# Mutating an antibody Fv against CutA

The target is the divalent-cation tolerance protein CutA from Actinomycetes.

Target sequence: MTAENVVVTTTTDSEDAARSLAAGAIEARLGACAQVLGPVTSVYRWEGAVQTEPEWRVEIKTTARRSEELTAHLLEHHTYDTPEVITTPITGGSPAYLSWLAEETR

Starting Fv, with heavy chain (HC) and light chain (LC) each numbered sequentially: VH: EVQLQQSGAELVRPGALVKLSCKASGFPLAHYRLHWVKQRPEQGLEWIGWINAGYGLIIYDPRFRGKASITADTSSNTAYLQLSSLTSEDAAVYYCATIHNPPRRIRFYWGQGTTLTVSA VL: DIQMTQSPSSLFASLGGKVTITCKASQDVINILAWFQHKPGKGPRLLIHYADKLEPGIPSRFSGSGSGRDYSFSISNLEPEDIATYYCLQRYKGFTFGGGTKLEIK

Here is the predicted structure of the unmutated complex.
């Protein structure tokens, strides 16, 4: 198995909830670093109509090895019943940072 | 349209086991948390737990571990609450519920409730 | 576990009057707090979510306020159909209902 690095992304409708998800993931060593971004504008269809609402985005850097466990953690602690939780590959980066990322998510 | 249809009233003896059902329509149960809630007149509403069958996650309030077992059958779109070693304290109305919440929007859907009576 | 203390446990009020119900959380619930109306024979009805957001179709005489650990819910211009039991619910970490408030109208 080749160790790969990934970003796991989720969103929530509260900055404080986003900060809590970020902190929990790092405290559990399921991610090395998390960024809380927002507000972002979410555009989606709900009950037949297009909605525009603010959200806060959480981006968590981790290894592919931990990503399934991180996803389950986010699903368990999320305030949404059906949250966005998606994984995007990191195709490269500075060696020192990627080494630190792997060390923090052992 | 989202609906939750619960099984009918149950009259059971102490020490027995009962399994209550909640059939979902209008959405795939596998994609959402399905919650169970206990209601007694003097104790109000108590959250029991939820299941997300698609991800294999089941979460209980600590007060109901050992008492409650939550399962689901995604092929029949039905969730179940099993209660064991029944006592008079288990006599209650039990609700199932699901929550659909996009950003800044929320919709709670509740079943009609199932009355459980425990008679000596 | 987040505990919710709801007061009062029962209320008597006059038609056309105003009542206020409070919920206190054992820790910050960051406005992820809902208010429900419950009548016998039916599932609970959501009135307010996110502490102060009135649900579509709910009369404006219902209102909510608060932040942090302290939340309030009010009904003004009381009508006979308001006879019910009212509950708060926090959904920030786990799910905890308040003890309920039975409203009676004389």

All structures and changes in binding described here are computational predictions, not experimental observations.

## HC Asn101→Tyr

The first candidate puts tyrosine at HC Asn101, a CDR-H3 residue that hydrogen-bonds to the backbone of target Thr79 and Asp81 and rests against Tyr80. The mutation is predicted to destabilize the complex, so the starting design remains the parent.

The tyrosine lies against target Thr79 and Tyr80 without making those hydrogen bonds, and HC Pro103 loses its backbone bond to target Tyr44. A small amide probably suits this exposed backbone better than a bulky ring.

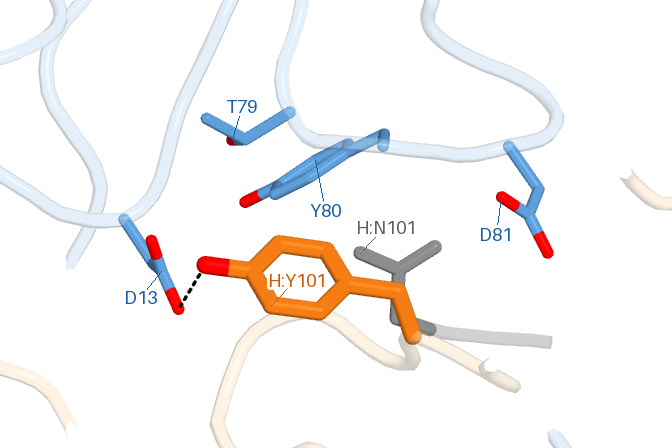
HC Asn101→Tyr, with the old side chain in gray, the new one in orange, and target Asp13, Thr79, Tyr80 and Asp81 in blue. In every panel, a dashed line is a polar contact in that particular model; the text follows the consensus of the predictions, so the two can differ.

## HC Tyr55→Arg

HC Tyr55 in CDR-H2, which sits against target Leu75, becomes arginine. The modelled interaction gets weaker, and the parent stays.

Arginine still reaches target Leu75 and adds a salt bridge to Glu68. However, HC Leu57 leaves target Leu75, and hydrogen bonds to target Thr82 and Asp13 disappear. The new charge pair apparently does not make up for these losses.

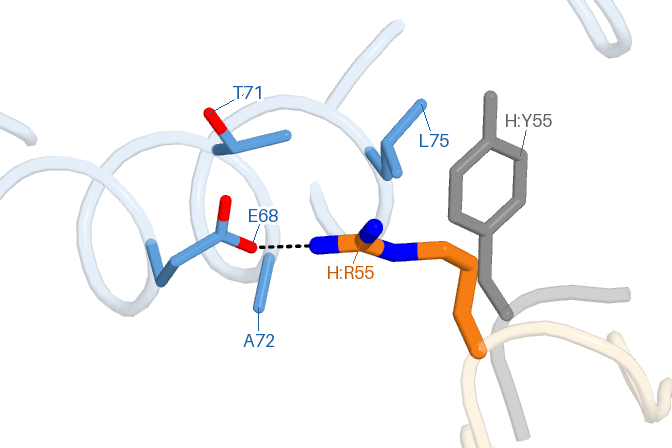
HC Tyr55→Arg beside target Glu68, Thr71, Ala72 and Leu75.

## HC Asn52→Leu and HC His100→Phe

Leucine replaces HC Asn52 in CDR-H2, which only grazes target Asp81, and phenylalanine replaces HC His100 in CDR-H3, which just reaches target Trp46. This candidate comes out ahead in the prediction and becomes the parent.

HC Leu52 settles onto target Leu75, while HC Phe100 makes only light contact with target Trp46 and Thr82. HC Ile99 now meets target Asp81, and HC Asn101 takes over from HC His31 in bonding to target Thr82, though hydrogen bonds to target Asp13 and Ser20 are lost. Better hydrophobic cover of target Leu75 may contribute, but neither mutation is tested alone.

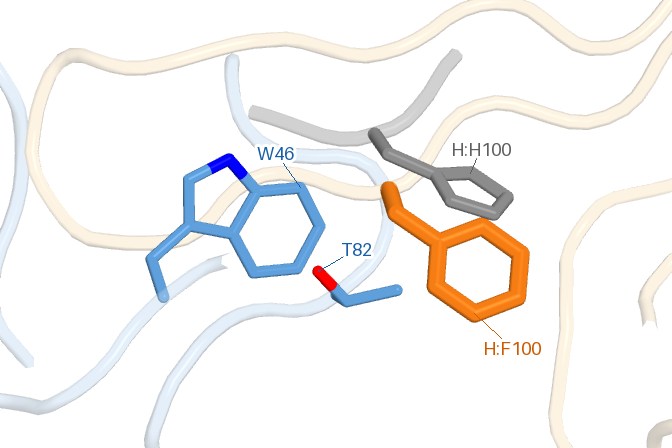
HC His100→Phe with target Trp46 and Thr82.

## HC Arg33→Ser and HC Arg104→Glu

HC Arg33 in CDR-H1 forms a salt bridge with target Asp81 and hydrogen-bonds to the backbone of Leu75, Glu76 and His78. HC Arg104 in CDR-H3 bonds to target Asp13 and Tyr80 and lies along Glu53 and Pro54. Changing them to serine and glutamate, respectively, is predicted to destabilize the complex severely, and neither change is kept.

The Fv can no longer be placed reliably, so its new contacts are unknown. Serine is probably too short to replace the arginine's bonds, and glutamate would face an acidic surface. Either or both could be responsible.

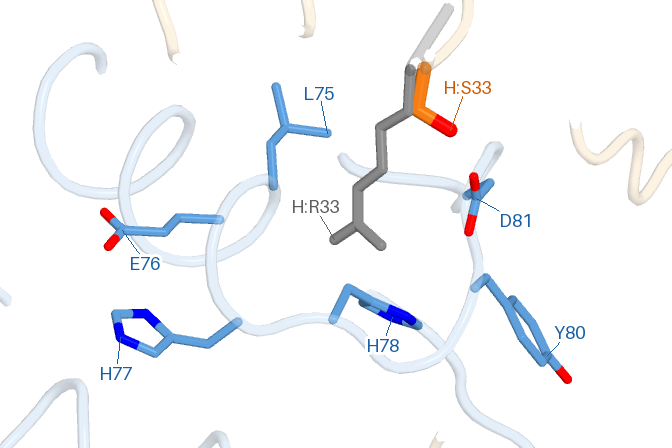
HC Arg33→Ser, overlaid on the parent's pose, with target Leu75, Glu76, His78 and Asp81.

## HC Tyr55→Ile

In the current parent, HC Tyr55 spans Thr71, Ala72 and Leu75 on a target helix. With isoleucine there, the candidate comes out far behind in the prediction and is dropped.

Isoleucine retains only target Ala72, and HC Leu57 again loses target Leu75. Taken with the arginine result, this suggests that a broad aromatic ring covers the helix better than a branched or flexible chain.

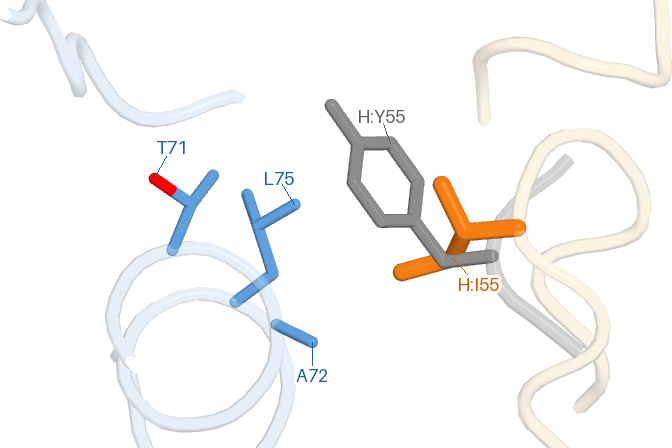
HC Tyr55→Ile against target Thr71, Ala72 and Leu75.

## HC Arg33→Tyr and HC Arg105→Tyr

Two arginines become tyrosines. HC Arg33 holds target Asp81 and the nearby backbone, while HC Arg105 in CDR-H3 pairs with target Glu53, hydrogen-bonds to Gln51 and touches Trp46. The modelled interaction gets much weaker, leaving the parent in place.

No dependable binding arrangement emerges. Both candidates lacking HC Arg33 share this fate, which points to that residue, although each carries a second mutation.

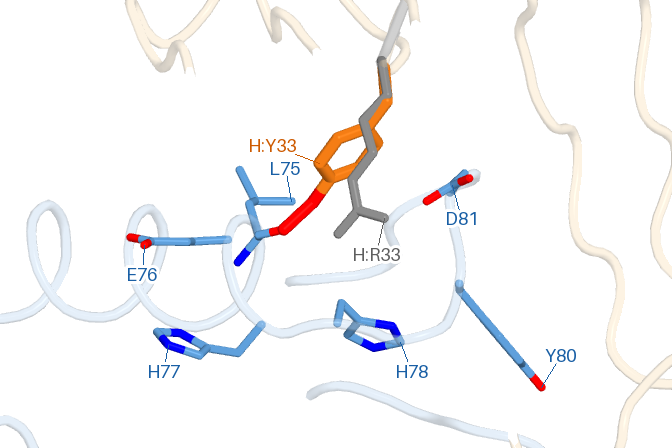
HC Arg33→Tyr near target Leu75, Glu76, His78 and Asp81.

## HC Arg105→Asn

Here HC Arg105, with its contacts to target Trp46, Gln51 and Glu53, changes alone to asparagine. The mutation is predicted to stabilize the complex and is carried forward.

Asparagine merely brushes target Tyr44 and Trp46, but LC Lys53 picks up the salt bridge to target Glu53. One reading is that the shorter side chain fits more easily while the lysine supplies the charge. The asparagine's own contacts do not explain the gain.

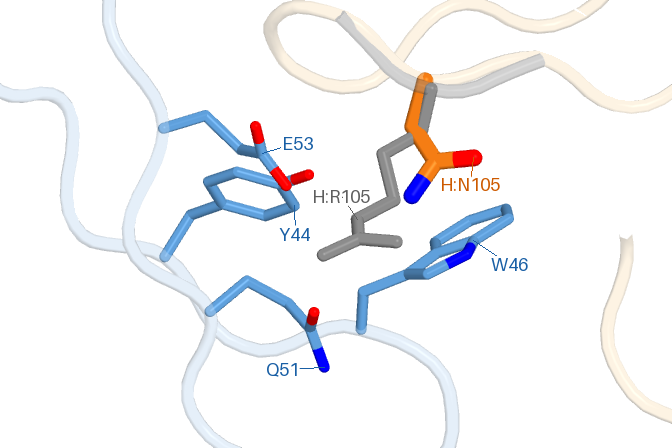
HC Arg105→Asn among target Tyr44, Trp46, Gln51 and Glu53.

## HC His35→Asp and LC Ile30→Thr

Aspartate replaces HC His35 in CDR-H1, a hydrogen-bond partner of target Asp81. Threonine replaces LC Ile30 in CDR-L1, which leans on target Asp16. In the prediction the pair falls far behind the parent and is discarded.

The binding geometry is too uncertain to assign contacts. Repulsion between the new aspartate and target Asp81 is a plausible cause, though the LC mutation may also contribute.

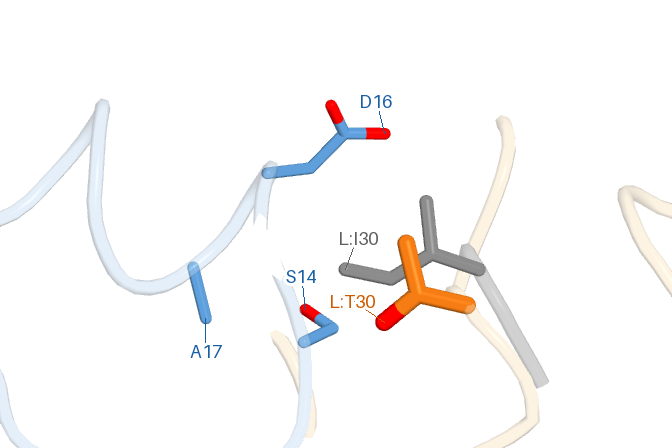
LC Ile30→Thr with target Ser14, Asp16 and Ala17.

## LC Phe95→Met

LC Phe95 in CDR-L3, in marginal contact with target Asp81, becomes methionine. Predicted stability is essentially unchanged, and the parent is retained.

Methionine finds no consistent partner on the target, while HC Asn105 gains contact with target Trp46. This LC position seems to contribute little directly.

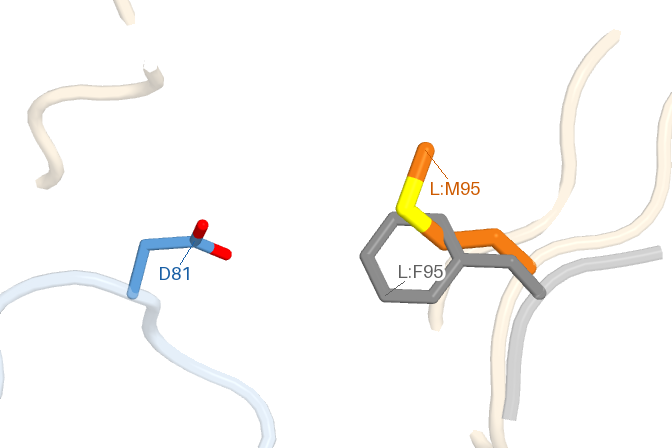
LC Phe95→Met and target Asp81.

## HC His35→Asn and LC Arg91→Thr

HC His35, bonded to target Asp81, becomes asparagine. LC Arg91 in CDR-L3, bonded to the backbone of target Thr79, becomes threonine. Together they weaken the modelled interaction, so both are set aside.

Each shorter side chain loses its hydrogen bond and scarcely reaches its former partner. HC Asn101 gains bonds to target Thr82, but HC Trp50 leaves target Glu76. Reach toward this target loop probably matters, although the two effects cannot be separated.

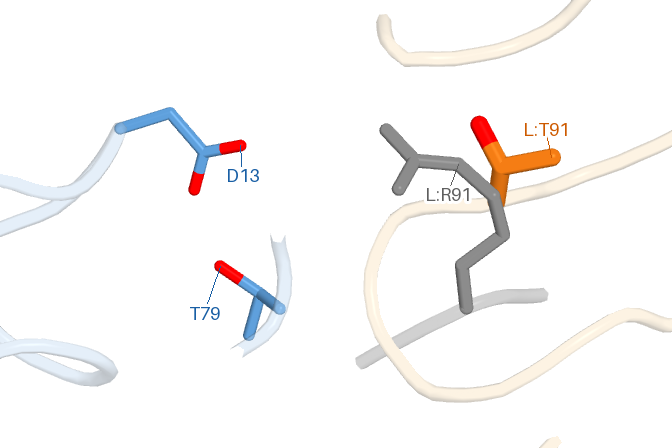
LC Arg91→Thr with target Asp13 and Thr79.

## HC Asn105→Leu and LC Tyr50→Phe

Leucine replaces HC Asn105, which lightly touches target Tyr44 and Trp46. Phenylalanine replaces LC Tyr50 in CDR-L2, which rests on target Asp13 and hydrogen-bonds to it. The candidate comes out behind in the prediction, and the parent stands.

Leucine lies against target Tyr44, Trp46 and Gln51. Phenylalanine stays on target Asp13 but lacks the hydroxyl to bond with it, and HC Arg104 loses its backbone bond to target Tyr80. These polar losses may outweigh the added packing, but neither mutation can be blamed alone.

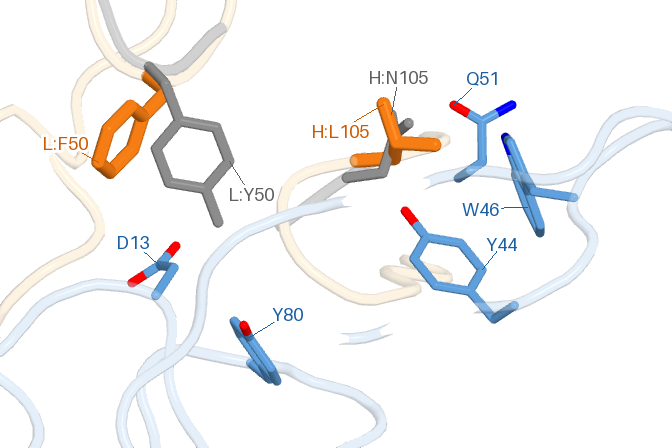
HC Asn105→Leu and LC Tyr50→Phe with target Asp13, Tyr44, Trp46, Gln51 and Tyr80.

## HC Pro103→Ala

HC Pro103 in CDR-H3 contacts target Ser42, Tyr44 and Glu55, and its backbone hydrogen-bonds to that tyrosine. With alanine in its place, the modelled interaction gets stronger, making this the new parent.

Alanine itself touches only target Tyr44. However, HC Phe100 now sits against target Trp46 and Thr82, and HC Asn101 adds a bond to the backbone of target Thr82. Removing the proline's constraint may let the loop seat these neighbours better, despite some lost contacts.

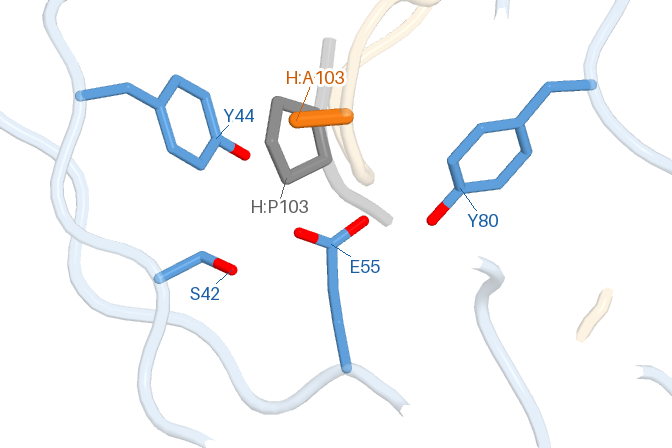
HC Pro103→Ala near target Ser42, Tyr44, Glu55 and Tyr80.

## HC Pro102→Asn

The adjacent HC Pro102, which lies on target Trp46, becomes asparagine. This is predicted to destabilize the complex, so the proline stays.

Asparagine touches target Tyr44 and Trp46, and HC Arg104 gains a salt bridge to target Glu53 while losing its bond to Pro54. HC Phe100 comes away from target Trp46 and Thr82. This proline may hold the loop in the shape that positions the phenylalanine.

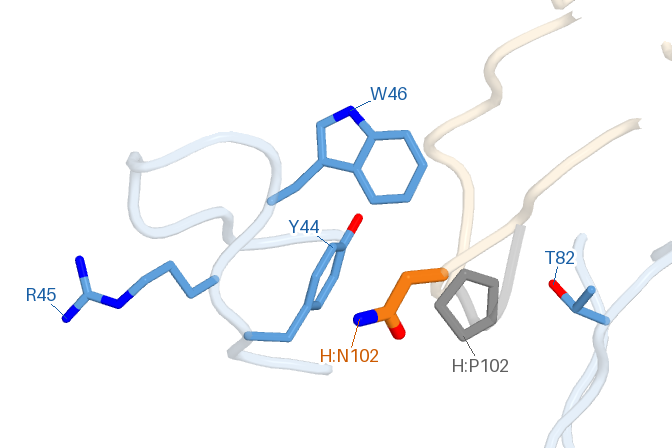
HC Pro102→Asn with target Tyr44, Arg45, Trp46 and Thr82.

## HC Phe100→Leu

Leucine replaces HC Phe100, now in contact with target Trp46 and Thr82. The prediction puts the candidate about level with the parent, which keeps its phenylalanine.

Leucine makes both contacts, although HC Asn101 loses a bond to the backbone of target Thr82. Hydrophobic bulk appears sufficient here, aromatic or not.

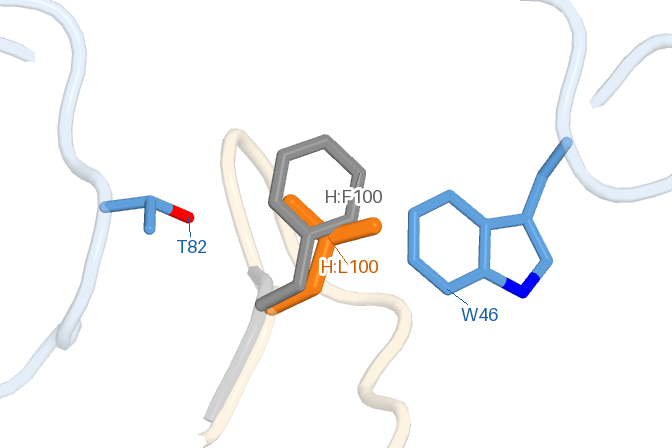
HC Phe100→Leu beside target Trp46 and Thr82.

## LC Tyr92→Gly

LC Tyr92 in CDR-L3 skims target Ser14, Asp16 and Thr79. Reducing it to glycine leaves the modelled interaction about as strong as before, and the mutation is not adopted.

Glycine remains in faint contact with target Thr79, and LC Ile30 meets target Asp16. The ring seems dispensable in this parent.

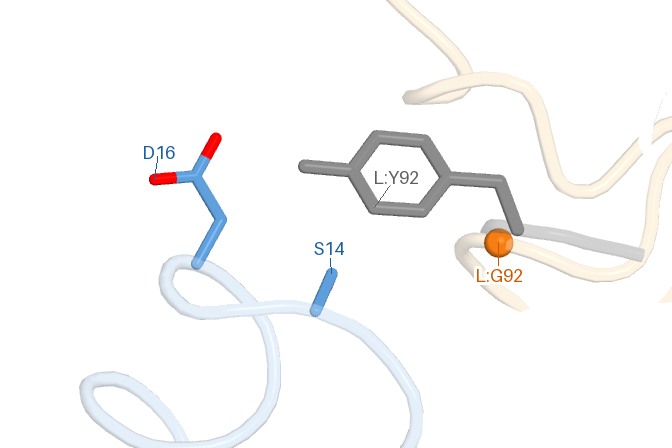
LC Tyr92→Gly with target Ser14 and Asp16.

## HC Leu57→Lys

HC Leu57 in CDR-H2, here resting on target Glu76, becomes lysine. Predicted stability hardly moves, and the parent is kept.

Lysine contacts target Ala72 and forms a salt bridge with Glu76, while HC Tyr55 loses target Thr71. The charge pair may only just repay the cost of shedding water and ordering a flexible side chain.

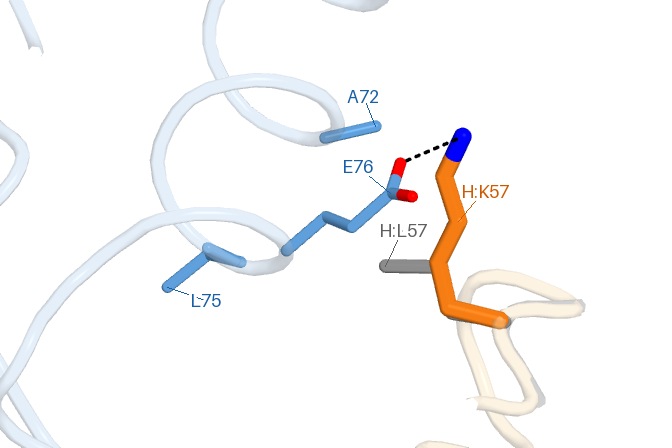
HC Leu57→Lys near target Ala72, Leu75 and Glu76.

## The final design and what CutA favors

The best design carries HC Asn52→Leu, HC His100→Phe, HC Pro103→Ala and HC Arg105→Asn, with the LC unchanged. It comes out far ahead of the start in the prediction, and its interface is modelled with confidence.

Final sequence: VH: EVQLQQSGAELVRPGALVKLSCKASGFPLAHYRLHWVKQRPEQGLEWIGWILAGYGLIIYDPRFRGKASITADTSSNTAYLQLSSLTSEDAAVYYCATIFNPARNIRFYWGQGTTLTVSA VL: DIQMTQSPSSLFASLGGKVTITCKASQDVINILAWFQHKPGKGPRLLIHYADKLEPGIPSRFSGSGSGRDYSFSISNLEPEDIATYYCLQRYKGFTFGGGTKLEIK

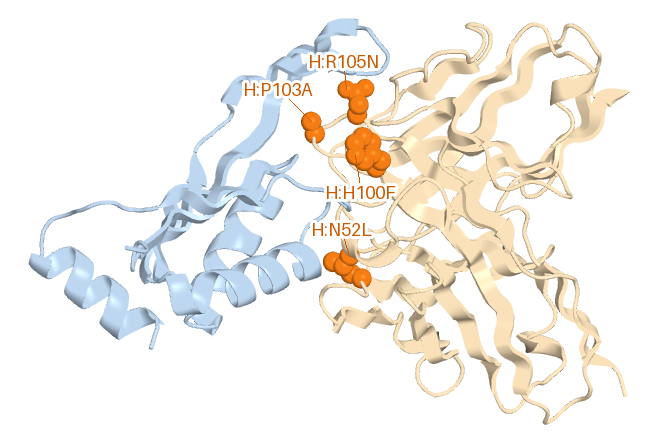
The final complex, with the target in pale blue, the binder in pale orange and side chains that differ from the start as orange spheres.

The predictions favor hydrogen-bond donors around target Asp81 and the neighbouring backbone, supplied by HC Arg33, HC His35 and the compact HC Asn101. HC Arg104 and LC Tyr50 bond to target Asp13, and HC Arg107 pairs with target Glu47. Of these binder residues, only HC Asn101 is tested alone, and HC Arg107 is untested.

On the target helix around Leu75, they favor an aromatic HC Tyr55, with hydrophobic HC Leu52 alongside. At target Tyr44 and Trp46, the preferred CDR-H3 has phenylalanine or leucine at HC 100, proline at HC 102, a small alanine at HC 103, and asparagine at HC 105, which hydrogen-bonds to target Tyr44 in the final model.

The predictions disfavor a bulky ring at HC 101 and the loss of HC Tyr55 or HC Pro102. Paired mutations also warn against removing HC Arg33 or adding acidic side chains near the target's carboxylates. Extra salt bridges at HC 55 or HC 57 bring no predicted gain, so a new contact is best judged together with what shifts around it.